Target, an HTH gntR-type domain-containing protein: MVIEFDPTQPKWTQIADDLRAKIASGEYPPRTLISEVQLERDYGVARITVRKATAALREEGLITTTPGMGSFVAG

Starting binder, a nanobody (VHH): QVQLVESGGGLVQPGGSLRLSCAASGFTFSKYDTTWVRQAPGKGPEWIAVIFPSRAIGRTDSTKGRFTISRDNAKNTLYLQMTSLKPEDTALYYCAKLSRRGIALDYRGPGTQVTVSS

Predicted complex (target, then binder):
Amino acid sequence: MVIEFDPTQPKWTQIADDLRAKIASGEYPPRTLISEVQLERDYGVARITVRKATAALREEGLITTTPGMGSFVAG
Amino acid sequence: QVQLVESGGGLVQPGGSLRLSCAASGFTFSKYDTTWVRQAPGKGPEWIAVIFPSRAIGRTDSTKGRFTISRDNAKNTLYLQMTSLKPEDTALYYCAKLSRRGIALDYRGPGTQVTVSS
């Protein structure tokens, strides 16, 4: 799915919502690599904005980070 | 107590248009992600579009430009405007409420049938 942002709200919260929906729909199945560089390109935002979104998902247990390996959809 | 009731489906010719409605009750409509999902015979469910509390919209590429999700929070109603309908759009269309954190379908409606045929 492709997101259309509401410009009056913070982008990082909307990116987090979109990532949660992609995980819920199965577009991002378990063990999918979550690349910050790719997300930066896909959403057209700075790296720090992507990191705010992925940090929220990590806090919720939706993605996991393996040192030296990267971040992956949990499961 | 949570209810989602779809309407607006029917039989249309290729190239036609339909507007689906989903009347929601039993929850604070504006605070939850809501989505349209379709299921054709013999196929798995396909998420068409989602609208978030922020009013951001996610849409599937397969229907890009033809289907538009929207909602009216004052009327507790979710909409799907469909245009340029094709036979492959034939499916049961239902709306669904995601959980508070947006990580699972919580409740869904019974659906409304859309049939696109000559």

The site combines the target's N-terminal strand (V2, I3, E4), the loop residues around it (M1, D6, T8, Q9), a helical face running from T13 to S25, and L62 in a further loop. It mixes acidic side chains with small hydrophobic patches. Numbering is sequential along each chain and follows no antibody scheme.

Every structure and every verdict here comes from computation rather than measurement. The starting nanobody, which has no reliably predicted position on the target, is the initial running best.

## Variant 1

R to G at position 55 and A to G at position 56, both in CDR2, come with I to L at position 103 in CDR3. The set is predicted to be deleterious. It removes a positive charge and should loosen CDR2, but neither parent nor variant docks reliably, so contacts cannot explain the result.

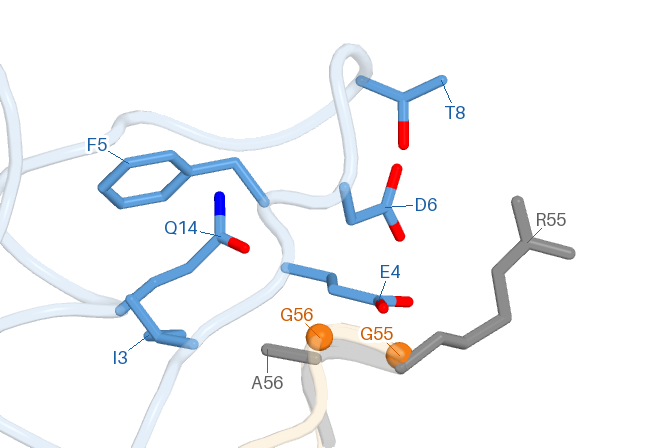
R to G at position 55 and A to G at position 56 near target I3, E4, D6 and Q14, with old side chains gray, new ones orange and target residues blue. The close-ups each come from a single predicted structure, whose polar contacts are dashed; the description keeps to bonds found in a majority of the models.

## Variant 2

A to T at position 56 is computed to be unfavorable. Threonine adds a hydroxyl and a branch close to the CDR2 backbone. The placement remains uncertain, so neither feature can be tied to a target residue.

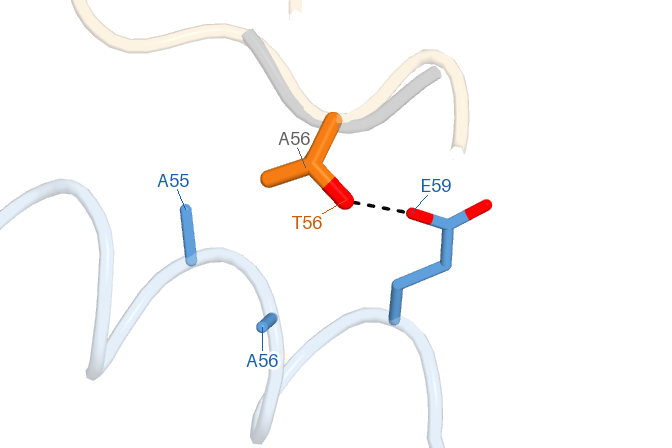
A to T at position 56 near target A55, A56 and E59, with the old binder laid onto the new pose.

## Variant 3

On its own, A to G at position 56 is predicted to be deleterious. Removing the methyl group frees the backbone without settling the nanobody on the target. In this background, both a smaller and a larger residue fare worse than alanine.

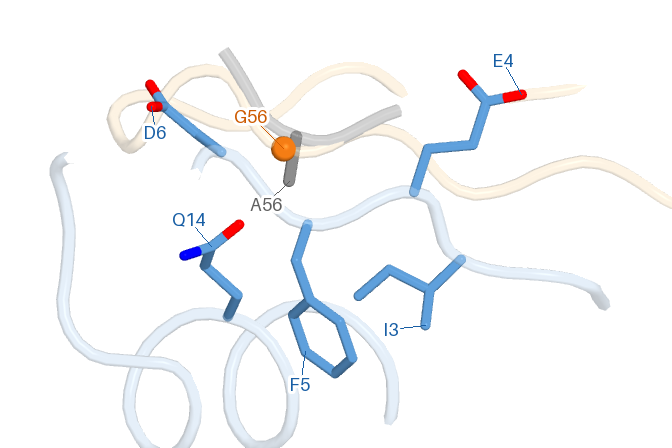
A to G at position 56 beside target I3 through D6 and Q14.

## Variant 4

Combining A to G at position 56 with R to Y at position 101 and G to T at position 102 is computed to be unfavorable. CDR3 trades a charge for an aromatic ring and loses a flexible glycine. There is no dependable interface to interpret.

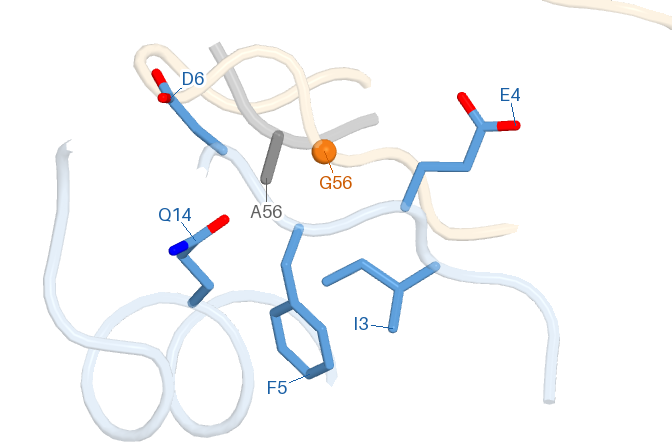
A to G at position 56 in this variant, with target I3 through D6 and Q14.

## Variant 5

This variant carries R to K at position 55, G to W at position 58 and R to T at position 101, and is predicted to be deleterious. CDR2 keeps its charge and gains a bulky indole, while CDR3 loses an arginine. Where these groups would meet the target is unresolved.

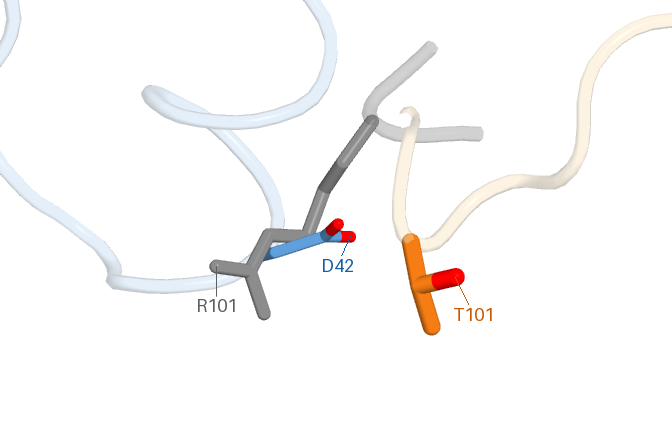
R to T at position 101 near target D42, with the old binder superimposed on the new pose.

## Variant 6

A to S at position 56, R to P at position 101 and I to L at position 103 are together computed to be unfavorable. Serine adds a small polar group to CDR2 and proline restricts the CDR3 backbone. The docking is again too doubtful to suggest a cause.

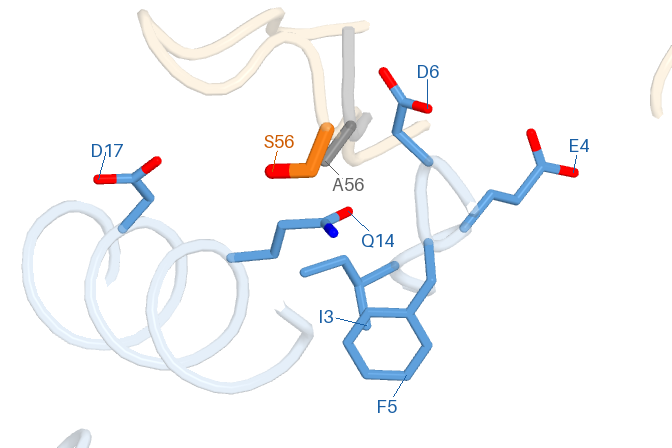
A to S at position 56 near target I3, E4, D6, Q14 and D17.

## Variant 7

With R to Y at position 55, R to M at position 59 and G to F at position 102, the effect is predicted to be deleterious. Two positive charges leave CDR2 and both loops gain hydrophobic surface, yet no well-defined complex emerges.

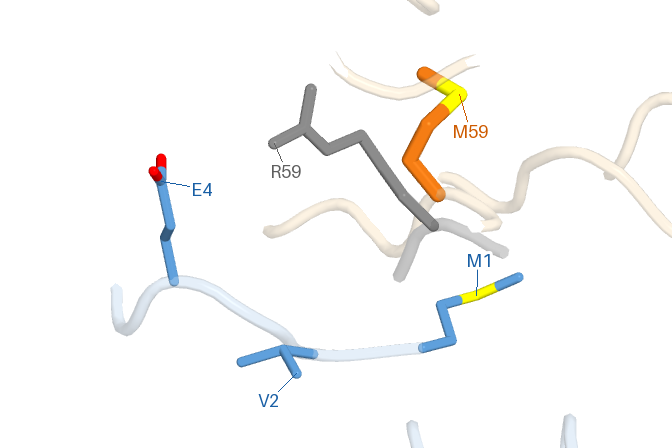
R to M at position 59 beside target M1, V2 and E4.

## Variant 8

In CDR1, K to D at position 31 plus D to H at position 33 is computed to be unfavorable. The pair removes a lysine, shifts a negative charge along the loop and introduces an imidazole ring. No trustworthy contacts are available to explain it.

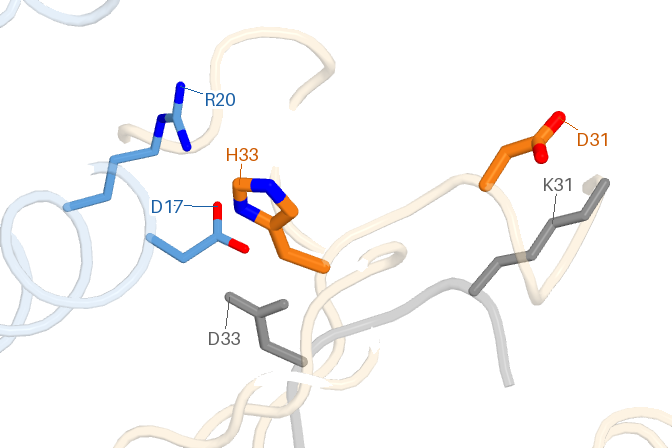
K to D at position 31 and D to H at position 33, with target D17 and R20.

## Variant 9

T to P at position 28, R to P at position 101 and I to L at position 103 are predicted to be deleterious as a group. The prolines constrain CDR1 and CDR3, and the binding mode stays undetermined. The starting sequence is still the running best.

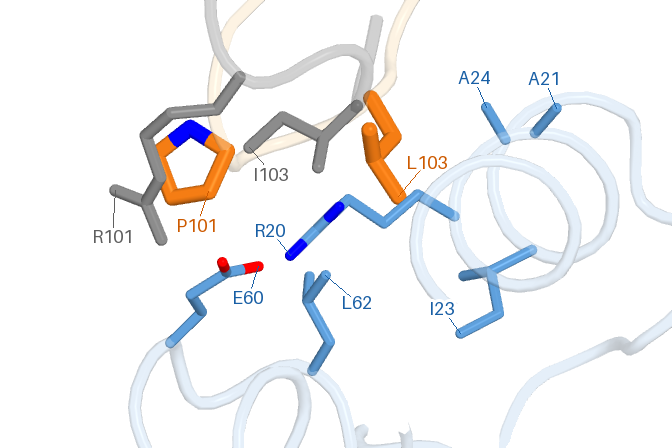
R to P at position 101 and I to L at position 103 near target R20, I23, A24, E60 and L62.

## Variant 10

D to H at position 33, G to S at position 58 and I to L at position 103 are together predicted to be beneficial. All three, one in each CDR, enter the running best.

The nanobody now has a credible pose. Its H33 rests against target D17, where the old aspartate would presumably have faced a like charge. Binder S58 touches target M1 and I3 and hydrogen bonds to D18, a natural partner for a small hydroxyl. Binder L103 lies against target R20 and L62, both of which offer aliphatic surface.

H33 and L103 each appear in earlier unfavorable combinations, which makes it tempting to credit S58. Those variants carry other substitutions too, so the gain belongs to the set.

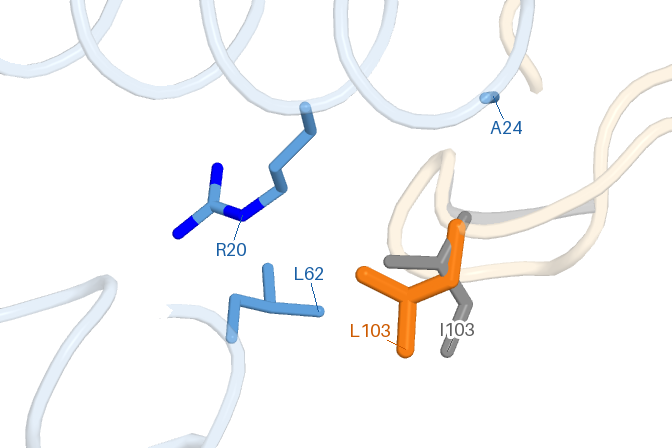
I to L at position 103 beside target R20, A24 and L62.

## Variant 11

A to R at position 56 is computed to be strongly unfavorable against the new running best. The alanine sits against target I3 and Q14, whereas with arginine the complex is no longer reliably predicted. A long, charged side chain probably does not fit the space that holds a methyl group.

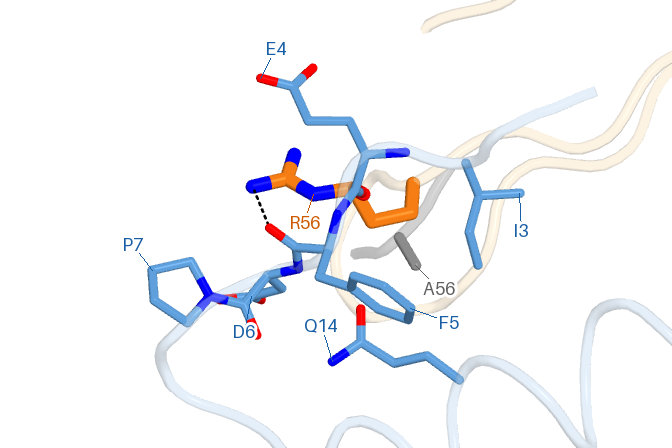
A to R at position 56 near target I3 through P7 and Q14.

## Variant 12

Three CDR2 substitutions, S to N at position 54, A to Y at position 56 and I to H at position 57, are predicted to be highly deleterious.

In the running best, binder S54 grazes target D6, Q9 and Q14, and binder I57 makes a main-chain hydrogen bond with the backbone of target E4. The variant loses its defined pose. Crowding at position 56 would agree with the arginine result, though the other two changes may contribute.

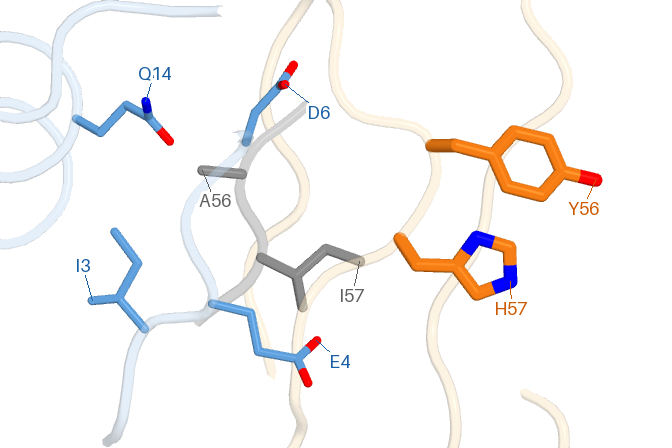
A to Y at position 56 and I to H at position 57, overlaid on the earlier pose beside target I3, E4, D6 and Q14.

## Variant 13

R to Y at position 101 with G to M at position 102 is computed to be unfavorable. Beforehand, binder R101 contacts target E60, and G102 skims target R20, A21 and A24. Afterward the placement is uncertain. Losing a positive charge near the glutamate or adding bulk beside the helix could each be responsible.

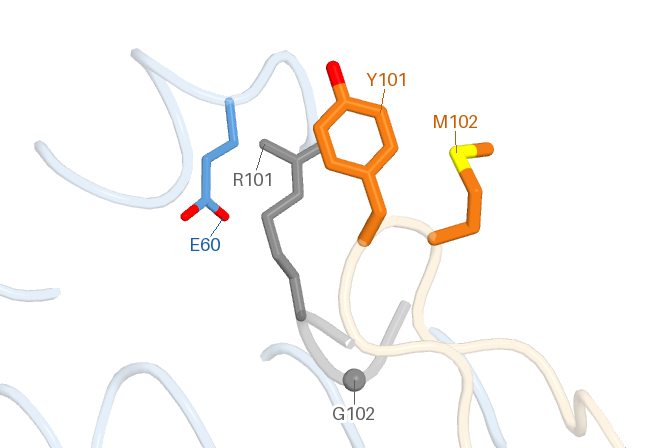
R to Y at position 101 and G to M at position 102, laid onto the earlier pose with target E60.

## Variant 14

Pairing S to D at position 58 with L to V at position 103 is predicted to be strongly deleterious. No reliable docking survives. Aspartate would put a negative charge where serine hydrogen bonds to target D18, and the shorter valine may not reach target R20 and L62 as leucine does. This variant cannot separate the two explanations.

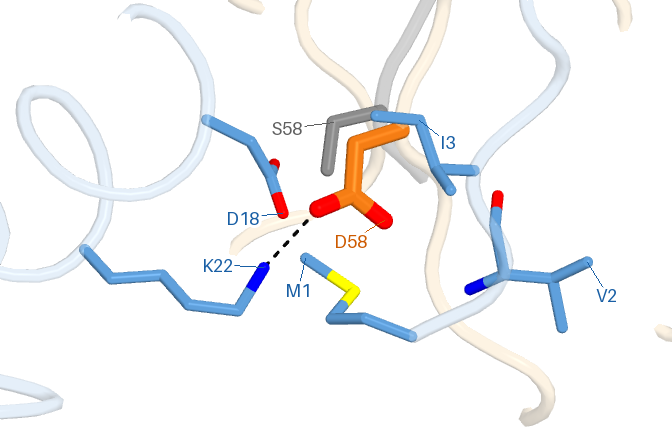
S to D at position 58 among target M1, V2, I3, D18 and K22.

## Variant 15

A to G at position 56 with G to N at position 102 is computed to be strongly favorable, and both are carried forward.

Neither new residue makes much contact. Where alanine pressed on target I3 and Q14, G56 only brushes E4, D6 and Q14, and N102 has no persistent target partner. The gains lie elsewhere: binder H33 adds a hydrogen bond to the backbone of target D17 and contact with R20, while binder F52 picks up target I3. In exchange, binder F52, S58 and R101 lose their packing against target A21, I3 and E60, respectively.

Glycine may let CDR2 settle differently, but asparagine could also reshape CDR3. The same glycine alone is predicted to be deleterious in the starting sequence, so any benefit from it depends on context.

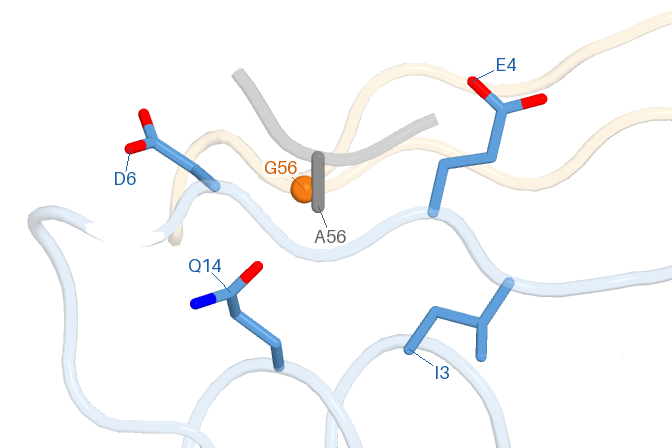
A to G at position 56 alongside target I3, E4, D6 and Q14.

## Variant 16

G to Y at position 56 plus S to R at position 58 is predicted to be severely deleterious. In the running best, G56 lies lightly against the target, while S58 touches target M1 and hydrogen bonds to D18 and the V2 backbone. With two large side chains here the pose becomes unreliable, plausibly because CDR2 can no longer approach the target strand closely.

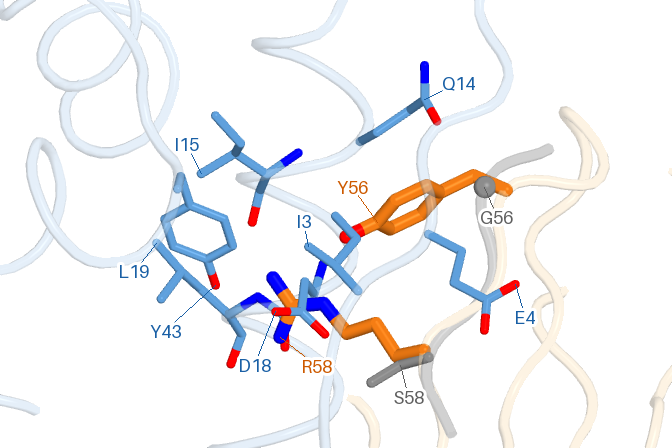
G to Y at position 56 and S to R at position 58, placed on the earlier pose near target I3, E4, Q14, D18 and Y43.

## Variant 17

H to Y at position 33 with R to L at position 101 is computed to be highly unfavorable.

Locally the tyrosine looks reasonable. It keeps histidine's packing and backbone hydrogen bond with target D17 and adds another bond to that residue, although it loses contact with target R20. Binder R101 only grazes target L62, and leucine there finds no steady partner.

Farther away, framework W47 loses its contacts with target M1, A24 and S25. Perhaps the larger ring tilts the nanobody, though the leucine cannot be excluded. An added hydrogen bond is no guarantee of a better interface.

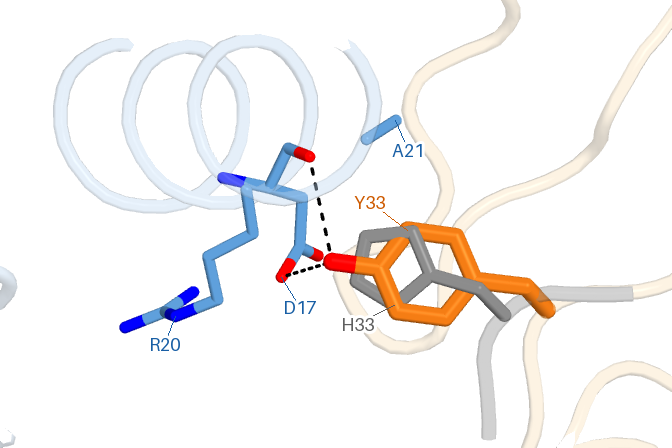
H to Y at position 33 next to target D17, R20 and A21.

## Variant 18

R to Y at position 59 is predicted to be beneficial and joins the running best. Both residues pair with target V2 through a backbone hydrogen bond and lie against target E4. Tyrosine gives up the salt bridge to E4, and packing is also lost between binder W47 and target M1 and between binder I57 and target E4.

These contacts do not explain the improvement. One possibility is that tyrosine, which suits extended strands, supports the backbone pairing. The salt bridge, at least, appears dispensable.

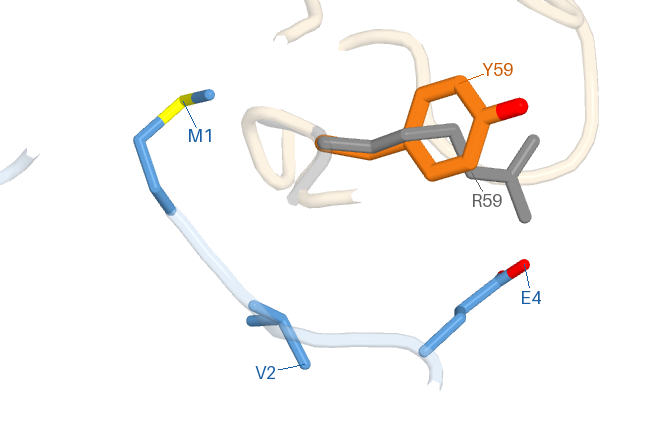
R to Y at position 59 beside target M1, V2 and E4.

## Variant 19

R to G at position 55 is computed to be strongly unfavorable, so arginine stays. This CDR2 side chain lies along target D6 and Q9 and forms a salt bridge with D6. With glycine, the nanobody has no dependable placement. The likely cause is the loss of that anchor, perhaps compounded by the flexibility of consecutive glycines at positions 55 and 56.

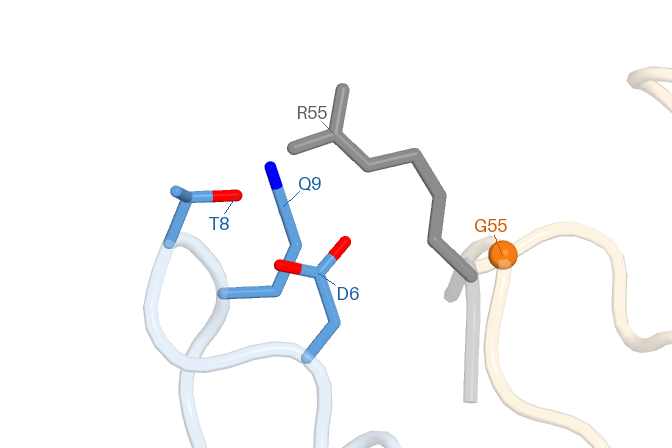
R to G at position 55 near target D6, T8 and Q9.

## The overall best design

The best sequence is that of variant 18: QVQLVESGGGLVQPGGSLRLSCAASGFTFSKYHTTWVRQAPGKGPEWIAVIFPSRGISYTDSTKGRFTISRDNAKNTLYLQMTSLKPEDTALYYCAKLSRRNLALDYRGPGTQVTVSS

It differs from the start by H33, G56, S58, Y59, N102 and L103. Together these are predicted to be strongly beneficial, and the modelled interface is a confident one.

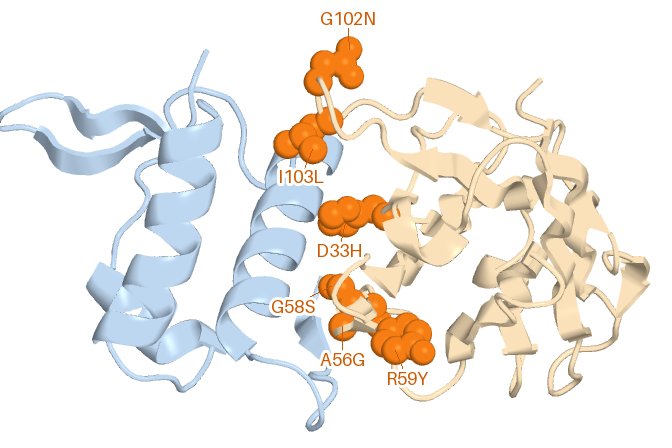
The whole final complex, with the target pale blue, the binder pale orange and side chains that differ from the start as orange spheres.

## What this target wants

The predictions favor a CDR2 that runs along the target's N-terminal strand, with binder I57 and Y59 making backbone hydrogen bonds to target E4 and V2. Tyrosine is preferred to arginine at position 59, whereas arginine is worth keeping at position 55, opposite target D6. Positions 56 and 58 appear to need small residues, with glycine at the former in the best design and serine at the latter bonding to target D18. Binder F52 covers target I3, D17 and D18, and the small, polar S54 hydrogen bonds to target D17.

Along the helix, the favored design sets H33 against target D17 and R20. Hydrophobic side chains do the rest: binder W47 on target A24 and S25, L98 on target A24, and L103 on target R20, I23 and L62.

The clearest things to avoid, by these predictions, are bulk at position 56 and stripping the side chain from position 55. Aspartate or arginine at 58, tyrosine at 33 and valine at 103 also look risky, although each is seen only alongside another substitution.